The target is a DUF481 domain-containing protein from bacteria, possibly one domain of a longer chain. The binder is a nanobody, a single antibody domain that makes contact mainly through three loops: CDR1, CDR2 and CDR3. Both the poses and the verdicts below are computed predictions; nothing here has been measured.

Target sequence: MKKILLLSLATASFLMAAEKMDAFISHSELGFNKTDGNTDTTTLNLDAKAEKNWGRHAAIASIDGQYAKNKGVESKNKFVAELNYDYVLTHELSLNYLAGYKDDKFSRFDYQIYTGPGAKYLVFKDDIHNLTLDGNLLYAKDAIATVNYDGAGDIIEYPNPDNTATVTSTPSYTESYAAYRLRGVYERQLLENLKFGQELSYRSSFKDQGNFFIYSKTGLSTKLSTLFSAGMSYKVDYVNLPGDKEKADTTLTANLIMDY

Starting nanobody: QVQLQESGGGLVQPGGSLRLSCAASGSVILQSNVGWYRQTPGNQRELVATITAKGTTKYADSLKGRFTISRENAENTVYLQMNSLKPEDTAIYYCKYDSGFQFFADILYWGQGTQVTVSS

A model of the two together, with the target as the first chain:
Amino acid sequence: MKKILLLSLATASFLMAAEKMDAFISHSELGFNKTDGNTDTTTLNLDAKAEKNWGRHAAIASIDGQYAKNKGVESKNKFVAELNYDYVLTHELSLNYLAGYKDDKFSRFDYQIYTGPGAKYLVFKDDIHNLTLDGNLLYAKDAIATVNYDGAGDIIEYPNPDNTATVTSTPSYTESYAAYRLRGVYERQLLENLKFGQELSYRSSFKDQGNFFIYSKTGLSTKLSTLFSAGMSYKVDYVNLPGDKEKADTTLTANLIMDY
Amino acid sequence: QVQLQESGGGLVQPGGSLRLSCAASGSVILQSNVGWYRQTPGNQRELVATITAKGTTKYADSLKGRFTISRENAENTVYLQMNSLKPEDTAIYYCKYDSGFQFFADILYWGQGTQVTVSS
Repeated sequence: MKKILLLSLATASFLMAAEKMDAFISHSELGFNKTDGNTDTTTLNLDAKAEKNWGRHAAIASIDGQYAKNKGVESKNKFVAELNYDYVLTHELSLNYLAGYKDDKFSRFDYQIYTGPGAKYLVFKDDIHNLTLDGNLLYAKDAIATVNYDGAGDIIEYPNPDNTATVTSTPSYTESYAAYRLRGVYERQLLENLKFGQELSYRSSFKDQGNFFIYSKTGLSTKLSTLFSAGMSYKVDYVNLPGDKEKADTTLTANLIMDY
Repeated sequence: QVQLQESGGGLVQPGGSLRLSCAASGSVILQSNVGWYRQTPGNQRELVATITAKGTTKYADSLKGRFTISRENAENTVYLQMNSLKPEDTAIYYCKYDSGFQFFADILYWGQGTQVTVSS
């Protein structure tokens, strides 16, 4: 509750400051669902992006949050934050610098960071559709989480609030490596009032090509007003080397969307 | 905020020519699509011409061959050359700039318009 309140206050303050600044753009998506009775579920999906442009420069901040609880027990707890700086060189080409942070409680990682230079390329853009590709060379650091085992030798999964069943555990550690990311964003106006979007990214280690991560976001949206849209999004997070976790983690949500 | 400045409108006789300009400030027009639209009183804005960042052009069918849209990279400016002007071309001409690369975000900017009047 305090973290959600602080985020809401920060968002409101940011929007108020944006009304005083030129060349500011924001996009937010919020999905929330709660059920009680035979199923007790809570889900929250948040995407937020803010961009400021001046001349050939752009600064972009983005967050992606996913939270789920089933029958009082967390089943999803993921947060990604990214900062991008762009410098436009040509009609199609921009230089880019990326800094990213990922925290997924249901992964084998305590956290991941990735940062480095790259480029963005505008493949096409017209009044119906557009496609942007980007690529970065990265320094990456993975914080590998402790794995806990019970007396039977079985893995004790997160959440593990009391840690009372743990008999043995593995050490936590960090691993740094060179990596790269390739990303594409496609949008298409399907109907006058219906837009399709697809984001796909692939991040991989140069040291170990099997250590890769895929993100996919597929969405449909429809305008309700100049500020608001309604939509649906389907997110896939794929980790090829997940340890004791599942490789794919998917989320489908209905969202209220705000563009300012 | 992107500010669009249209210029080059005015009064011209039938058969004459005008060159409209659309200049952007504070933003990246190099990677944006730009279009010219026109509006007469009591009517909706109608498309005149568009040009993509890469230079691909489209024109309204009725204006084909008389109007040319072009882009000047060094000046961050888009032009509309209007030839063989007719009284029916009298309108306020608006420049439109599309700057959105964001997922599900469309941000459109319109200029304040420039009057073109064709009369003897």

Residues are numbered sequentially along each chain as shown. The nanobody sits mostly on target strands, with a few target loops at the edge. In CDR1, L30 and Q31 lie against the target's V88 and H91, and N33 reaches K125. In CDR2, K54 rests near the target's E92. CDR3 supplies the rest: D98 and D106 form salt bridges with the target's K125 and K195, while F101, F103 and F104 spread over a surface that mixes greasy residues, glycines and lysines. This design is the first baseline. Each mutant is compared with the current baseline and replaces it only if it is predicted to do better.

### Q31V

Q: Q31, in CDR1, touches the target's V88 and H91, and its side chain hydrogen-bonds to S94 and to the backbone of T90. What happens when valine takes its place?

A: The edit is strongly disfavored by the calculation, and the baseline stays. The prediction settles on no reliable pose, so there are no new contacts to read. A likely reason is that valine's side chain cannot form hydrogen bonds, leaving the target's polar groups here without a partner.

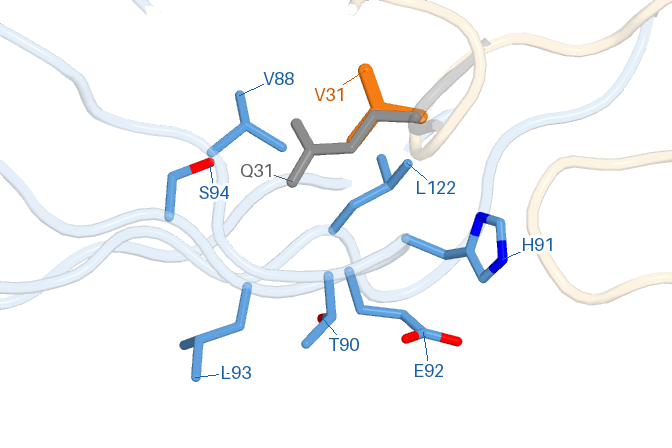
Q31V laid onto the earlier design's pose, with the old side chain gray, the new one orange and the target's V88, T90, H91 and S94 among the residues in blue. Throughout, dashed lines are the polar contacts of just the one model drawn; a bond that most other predictions lack is treated as absent in the text.

### A53E + F103Y

Q: A53, in CDR2, makes a backbone hydrogen bond to the target's H91. F103, in CDR3, lies against V185, G197, Q198 and K217. Does glutamate at 53 with tyrosine at 103 help?

A: Predicted binding is weaker, so the baseline is unchanged. Neither new residue has a trustworthy placement. The edits arrive together, and the contacts do not show which one does the harm.

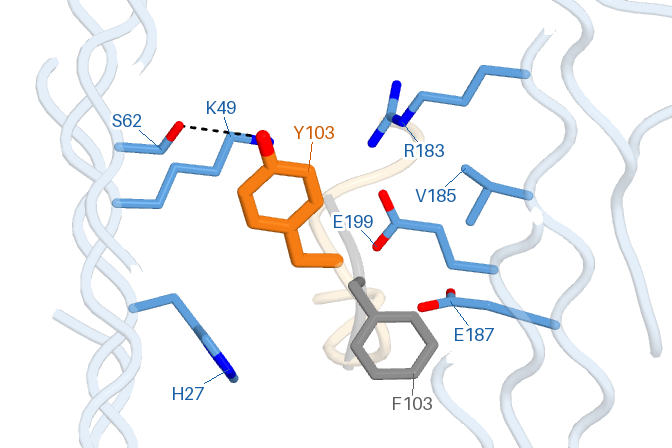
F103Y, with the target's K49, R183, V185, E187 and E199 among the residues drawn.

### Q31F + D106W

Q: Here Q31 becomes phenylalanine, and D106, whose CDR3 side chain forms a salt bridge with the target's K195, becomes tryptophan. Can two large aromatic side chains make up for the lost polar contacts?

A: Apparently not: the calculation gives a predicted loss, and the baseline holds. Again no dependable pose emerges. Phenylalanine cannot replace glutamine's hydrogen bonds, and tryptophan has no negative charge to offer a lysine. Either could account for the loss.

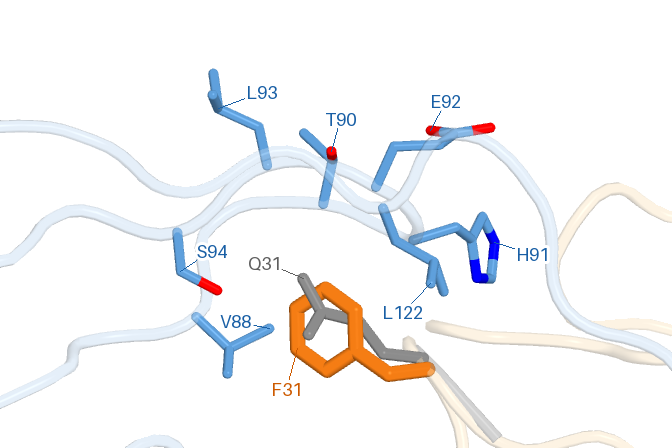
Q31F laid onto the earlier design's pose, with the target's V88, T90, H91 and S94 among the residues drawn.

### G100F

Q: G100, in CDR3, has only marginal contact with the target's K125. What does a phenylalanine do there?

A: Predicted binding is essentially unchanged, and the baseline stays. F100 now lies against K125, but the neighboring D98 loses its salt bridge with that same lysine. One contact may simply be traded for another.

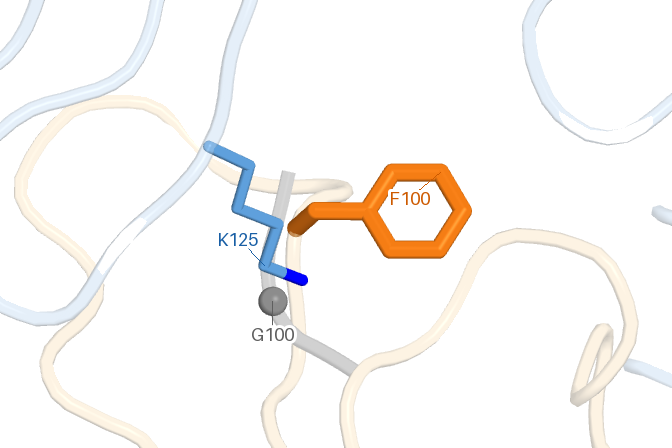
G100F beside the target's K125.

### N33R + K58N

Q: N33, in CDR1, touches the target's K125 and hydrogen-bonds to its backbone. K58, in CDR2, only grazes D127. How does the mutant fare with arginine at 33 and asparagine at 58?

A: It is disfavored by the calculation, and the baseline is kept. No clear pose comes out. Charge offers a plausible account: arginine brings a positive group toward a lysine, while asparagine removes one from beside an aspartate. The pair cannot be separated.

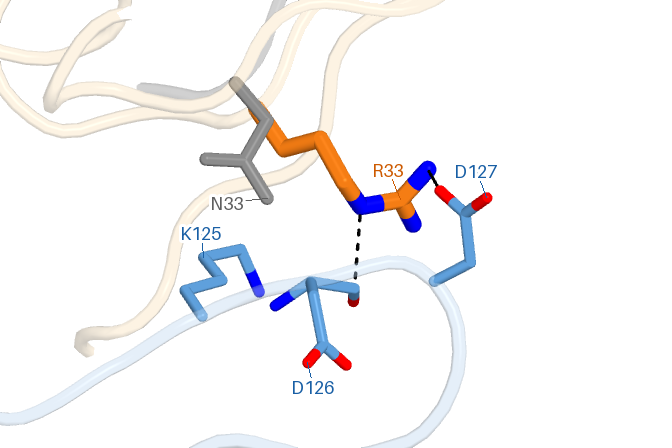
N33R, with the target's K125, D126 and D127.

### L30I + A53P

Q: L30, in CDR1, lies against the target's V88, T90 and H91 and makes a backbone hydrogen bond to H91. A53 makes its own backbone hydrogen bond to H91. Do isoleucine at 30 and proline at 53 improve on that?

A: Yes, there is a predicted gain, and this mutant becomes the baseline. I30 keeps V88 and H91, while P53 now lies against H91, L122 and K125. Elsewhere, N33 shifts its hydrogen bond from K125 to the backbone of D126, and D106 exchanges its salt bridge with K195 for a backbone hydrogen bond to K223. The added nonpolar contact from proline may help, though the credit belongs to the pair.

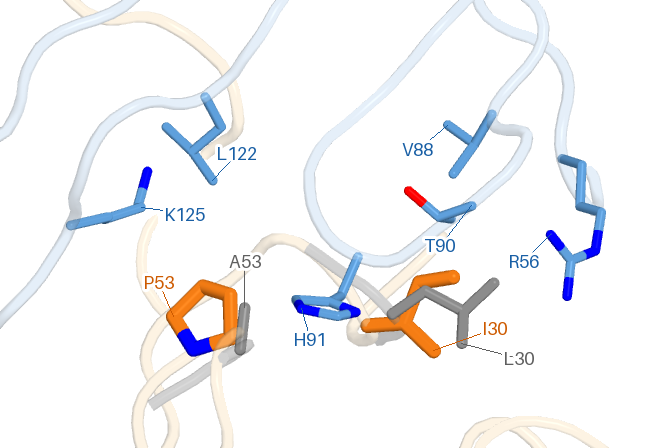
L30I and A53P, with the target's V88, T90, H91, L122 and K125 among the residues drawn.

### G100Y + F101R

Q: In the new baseline, G100 only brushes the target's I25 and E51, while F101 lies against I25, S26, K49, A50 and E51. What if tyrosine and arginine replace them?

A: The calculation sees no real difference, so the baseline remains. Y100 hydrogen-bonds to E51, and R101 forms a salt bridge with it while also touching I25 and I60. However, R101 also sits near the target's K120, and that repulsion may offset some of the benefit.

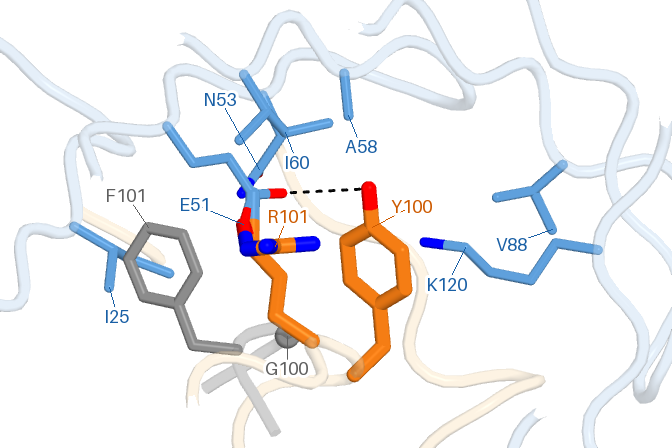
G100Y and F101R, with the target's I25, E51, I60 and K120 among the residues drawn.

### F104L

Q: F104, in CDR3, makes backbone hydrogen bonds to the target's H27 and E187 and lies against K217 and G219. Is the smaller leucine better or worse?

A: Better: the edit is favored by the calculation, and F104L joins the baseline. L104 keeps the backbone bond to E187 and now touches K195, F196, G197 and G219. Leucine is still greasy but less bulky, which may let it fit more closely among these residues.

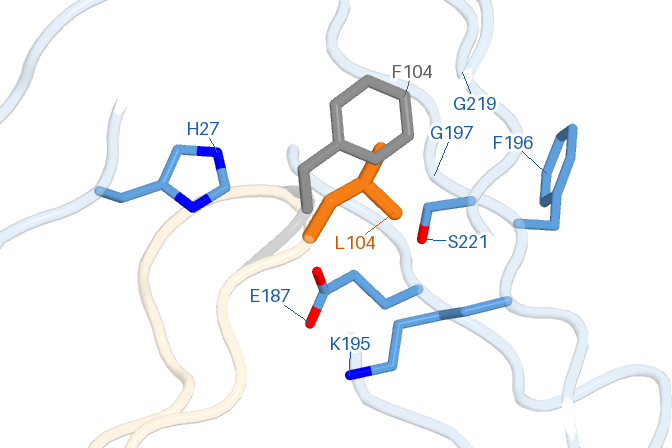
F104L, with the target's H27, E187, K195, F196, G197 and G219 among the residues drawn.

### D98F + F103Y

Q: D98, in CDR3, holds a salt bridge with the target's K125. F103 lies against G197, Q198, E199 and K217, with a backbone hydrogen bond to H27. What follows from phenylalanine at 98 and tyrosine at 103?

A: A large predicted loss follows, and the baseline stands. The prediction finds no stable arrangement for either residue. Removing the negative charge that faces K125 is a reasonable suspect, but the two edits are not tested apart.

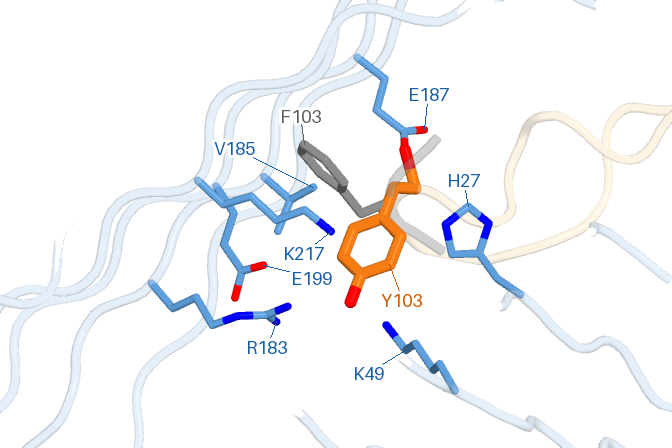
F103Y, with the target's H27, K49, V185, E199 and K217 among the residues drawn.

### I30L

Q: I30 lies against the target's V88 and H91. Does restoring the original leucine undo anything?

A: Predicted binding stays about level, so the baseline keeps isoleucine. L30 still touches V88 and regains a backbone hydrogen bond to H91. The two side chains are the same size and equally greasy, which fits the small effect.

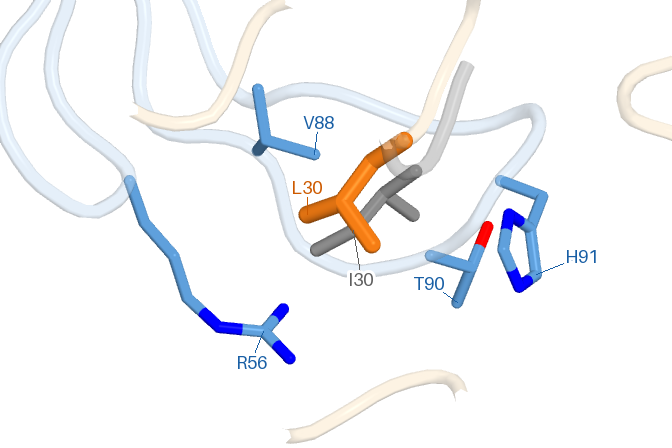
I30L, with the target's R56, V88, T90 and H91.

### F103M + L104F

Q: F103 keeps the contacts just described, and L104 touches K195, F196, G197 and G219. What does methionine at 103 do, combined with a return to phenylalanine at 104?

A: The mutant comes out roughly even, and the baseline is retained. M103 covers much the same patch, adding V185 and a backbone bond to E187. F104 keeps its own bond to E187 and moves onto G219, L220 and S221. Both replacements are nonpolar, which may be why so little changes.

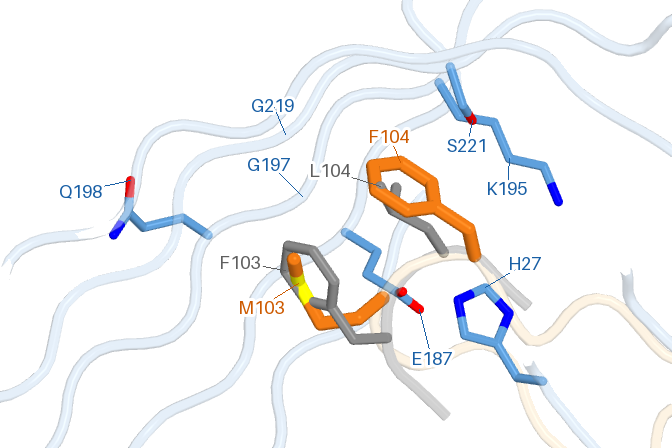
F103M and L104F, with the target's H27, E187, K195, G197 and G219 among the residues drawn.

### Q31S + L104R

Q: Q31 still holds its hydrogen bonds to the target's T90 and S94, and L104 still sits beside K195. Can a short serine and a charged arginine stand in for them?

A: They are heavily disfavored by the calculation, and the baseline does not move. No convincing pose appears. Serine is polar but shorter than glutamine, and arginine places a positive charge near a lysine; either or both may be at fault.

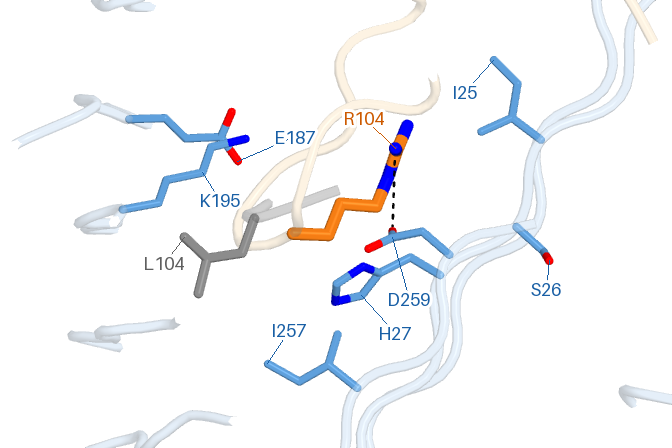
L104R, with the target's H27, E187, K195 and D259 among the residues drawn.

### F103D

Q: F103 touches the target's G197, Q198, E199 and K217. What does a negative charge do in its place?

A: Predicted binding barely shifts, and the baseline stays. D103 gives up those contacts and forms salt bridges with the target's K49 and R183, but it also lies near the negative E199. Attraction and repulsion may largely cancel.

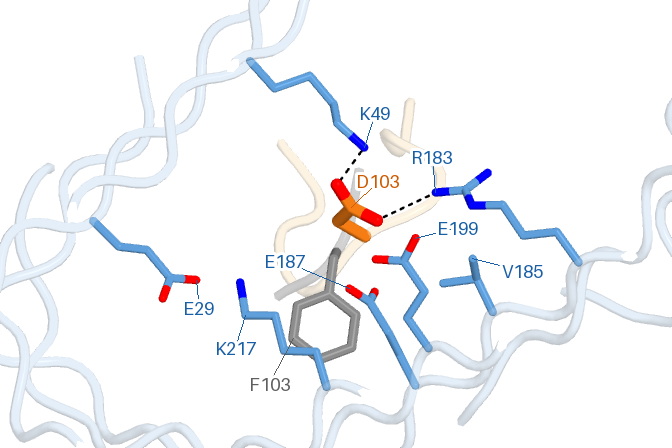
F103D, with the target's K49, R183, E199 and K217 among the residues drawn.

### S32A + F101I

Q: S32, in CDR1, only skims the target's K125, and F101 has no steady target contact in this baseline. What do alanine at 32 and isoleucine at 101 change?

A: A great deal: predicted binding is much stronger, and both edits enter the baseline. I101 settles against the target's I25, S26, H27 and E51, while A32 touches as little as serine did. At the binder's first residue, Q1 gains hydrogen bonds to the backbones of A23, E51 and N53. The new contacts point toward the greasy, compact I101, but the edits are not tested separately.

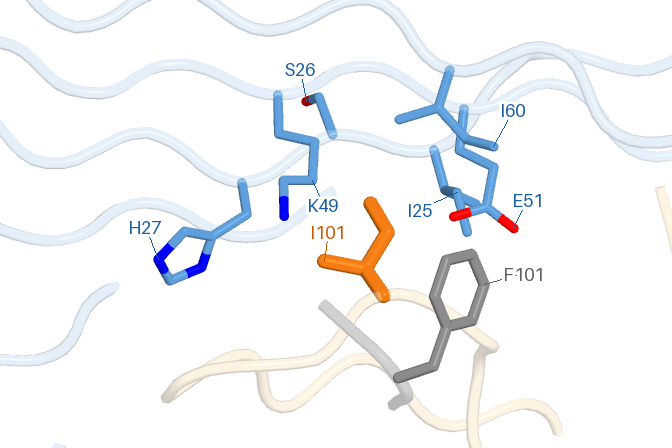
F101I, with the target's I25, S26, H27 and E51 among the residues drawn.

### A32L + K54N

Q: A32 has little contact with the target. K54, in CDR2, forms a salt bridge with E92 and hydrogen-bonds to the backbone of V123. What if leucine and asparagine replace them?

A: Predicted binding is weaker, so the baseline holds. L32 gains almost nothing, and N54 is left with only a glancing contact to E92. Asparagine is shorter than lysine and uncharged, which probably explains the lost salt bridge, though L32 may share the blame.

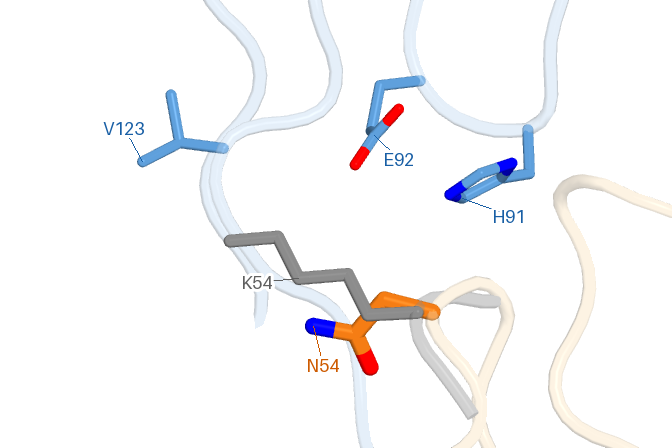
K54N, with the target's H91, E92 and V123.

### I101F + L104F

Q: I101 lies against the target's I25, S26, H27 and E51, and L104 against K195, F196, G219, L220 and S221. What happens if both return to phenylalanine?

A: The change is a predicted loss, and the baseline keeps both smaller residues. F101 drops its contacts and merely grazes K125 and N130. F104 shifts to G197, K217 and G219. The bulkier ring may suit position 101 poorly, but the result belongs to the pair.

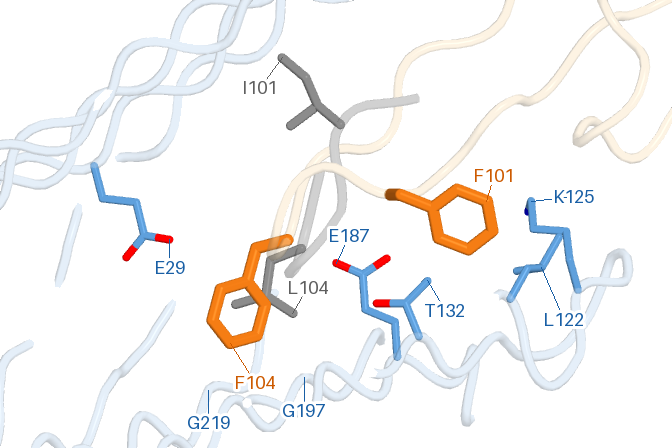
I101F and L104F, with the target's L122, K125, E187, G197 and G219 among the residues drawn.

### The final design

The best design overall is the baseline after S32A + F101I. It carries L30I, S32A, A53P, F101I and F104L, and its predicted binding is much stronger than the starting nanobody's.

Final nanobody: QVQLQESGGGLVQPGGSLRLSCAASGSVIIQANVGWYRQTPGNQRELVATITPKGTTKYADSLKGRFTISRENAENTVYLQMNSLKPEDTAIYYCKYDSGIQFLADILYWGQGTQVTVSS

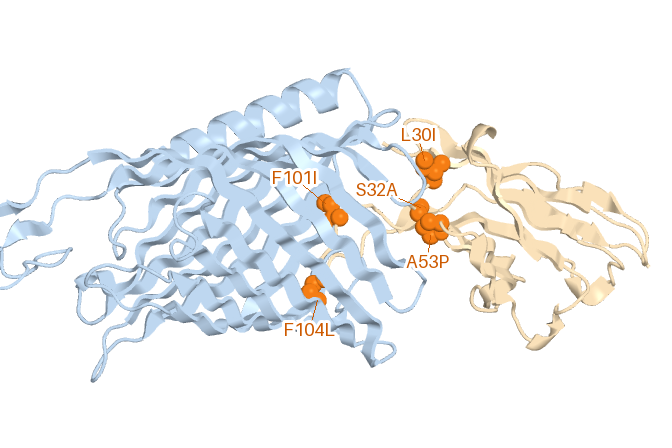
The whole final complex, with the target pale blue, the binder pale orange and the side chains that differ from the start shown as orange spheres.

### What this target wants from a binder

The predictions favor a long polar side chain at position 31. Glutamine reaches the target's T90, L93 and S94, and valine alone is enough to cause a large predicted loss. Phenylalanine and serine also appear only in losing mutants, each with a second edit.

Next to it, position 30 wants a greasy residue against V88 and H91, and isoleucine and leucine serve about equally. Proline at 53 suits the patch formed by L122 and K125, although its gain came with L30I.

Charge should be matched. K54 pairs with the target's E92, K58 with D127 and D106 with K223. Mutants that neutralize these positions do worse, always alongside another edit. D98 is less certain: its salt bridge disappears in G100F at no clear cost.

In CDR3, the predictions favor compact, greasy side chains at 101 and 104. Leucine at 104 is a gain on its own, yet phenylalanine there is tolerated beside M103. Isoleucine at 101 is supported only by paired edits. Position 103 is more forgiving, since aspartate alone and methionine in a pair both come out about even, and filling position 100 brings no clear benefit.

The main things to avoid are removing the polar reach at 31 and placing positive charge beside the target's lysines.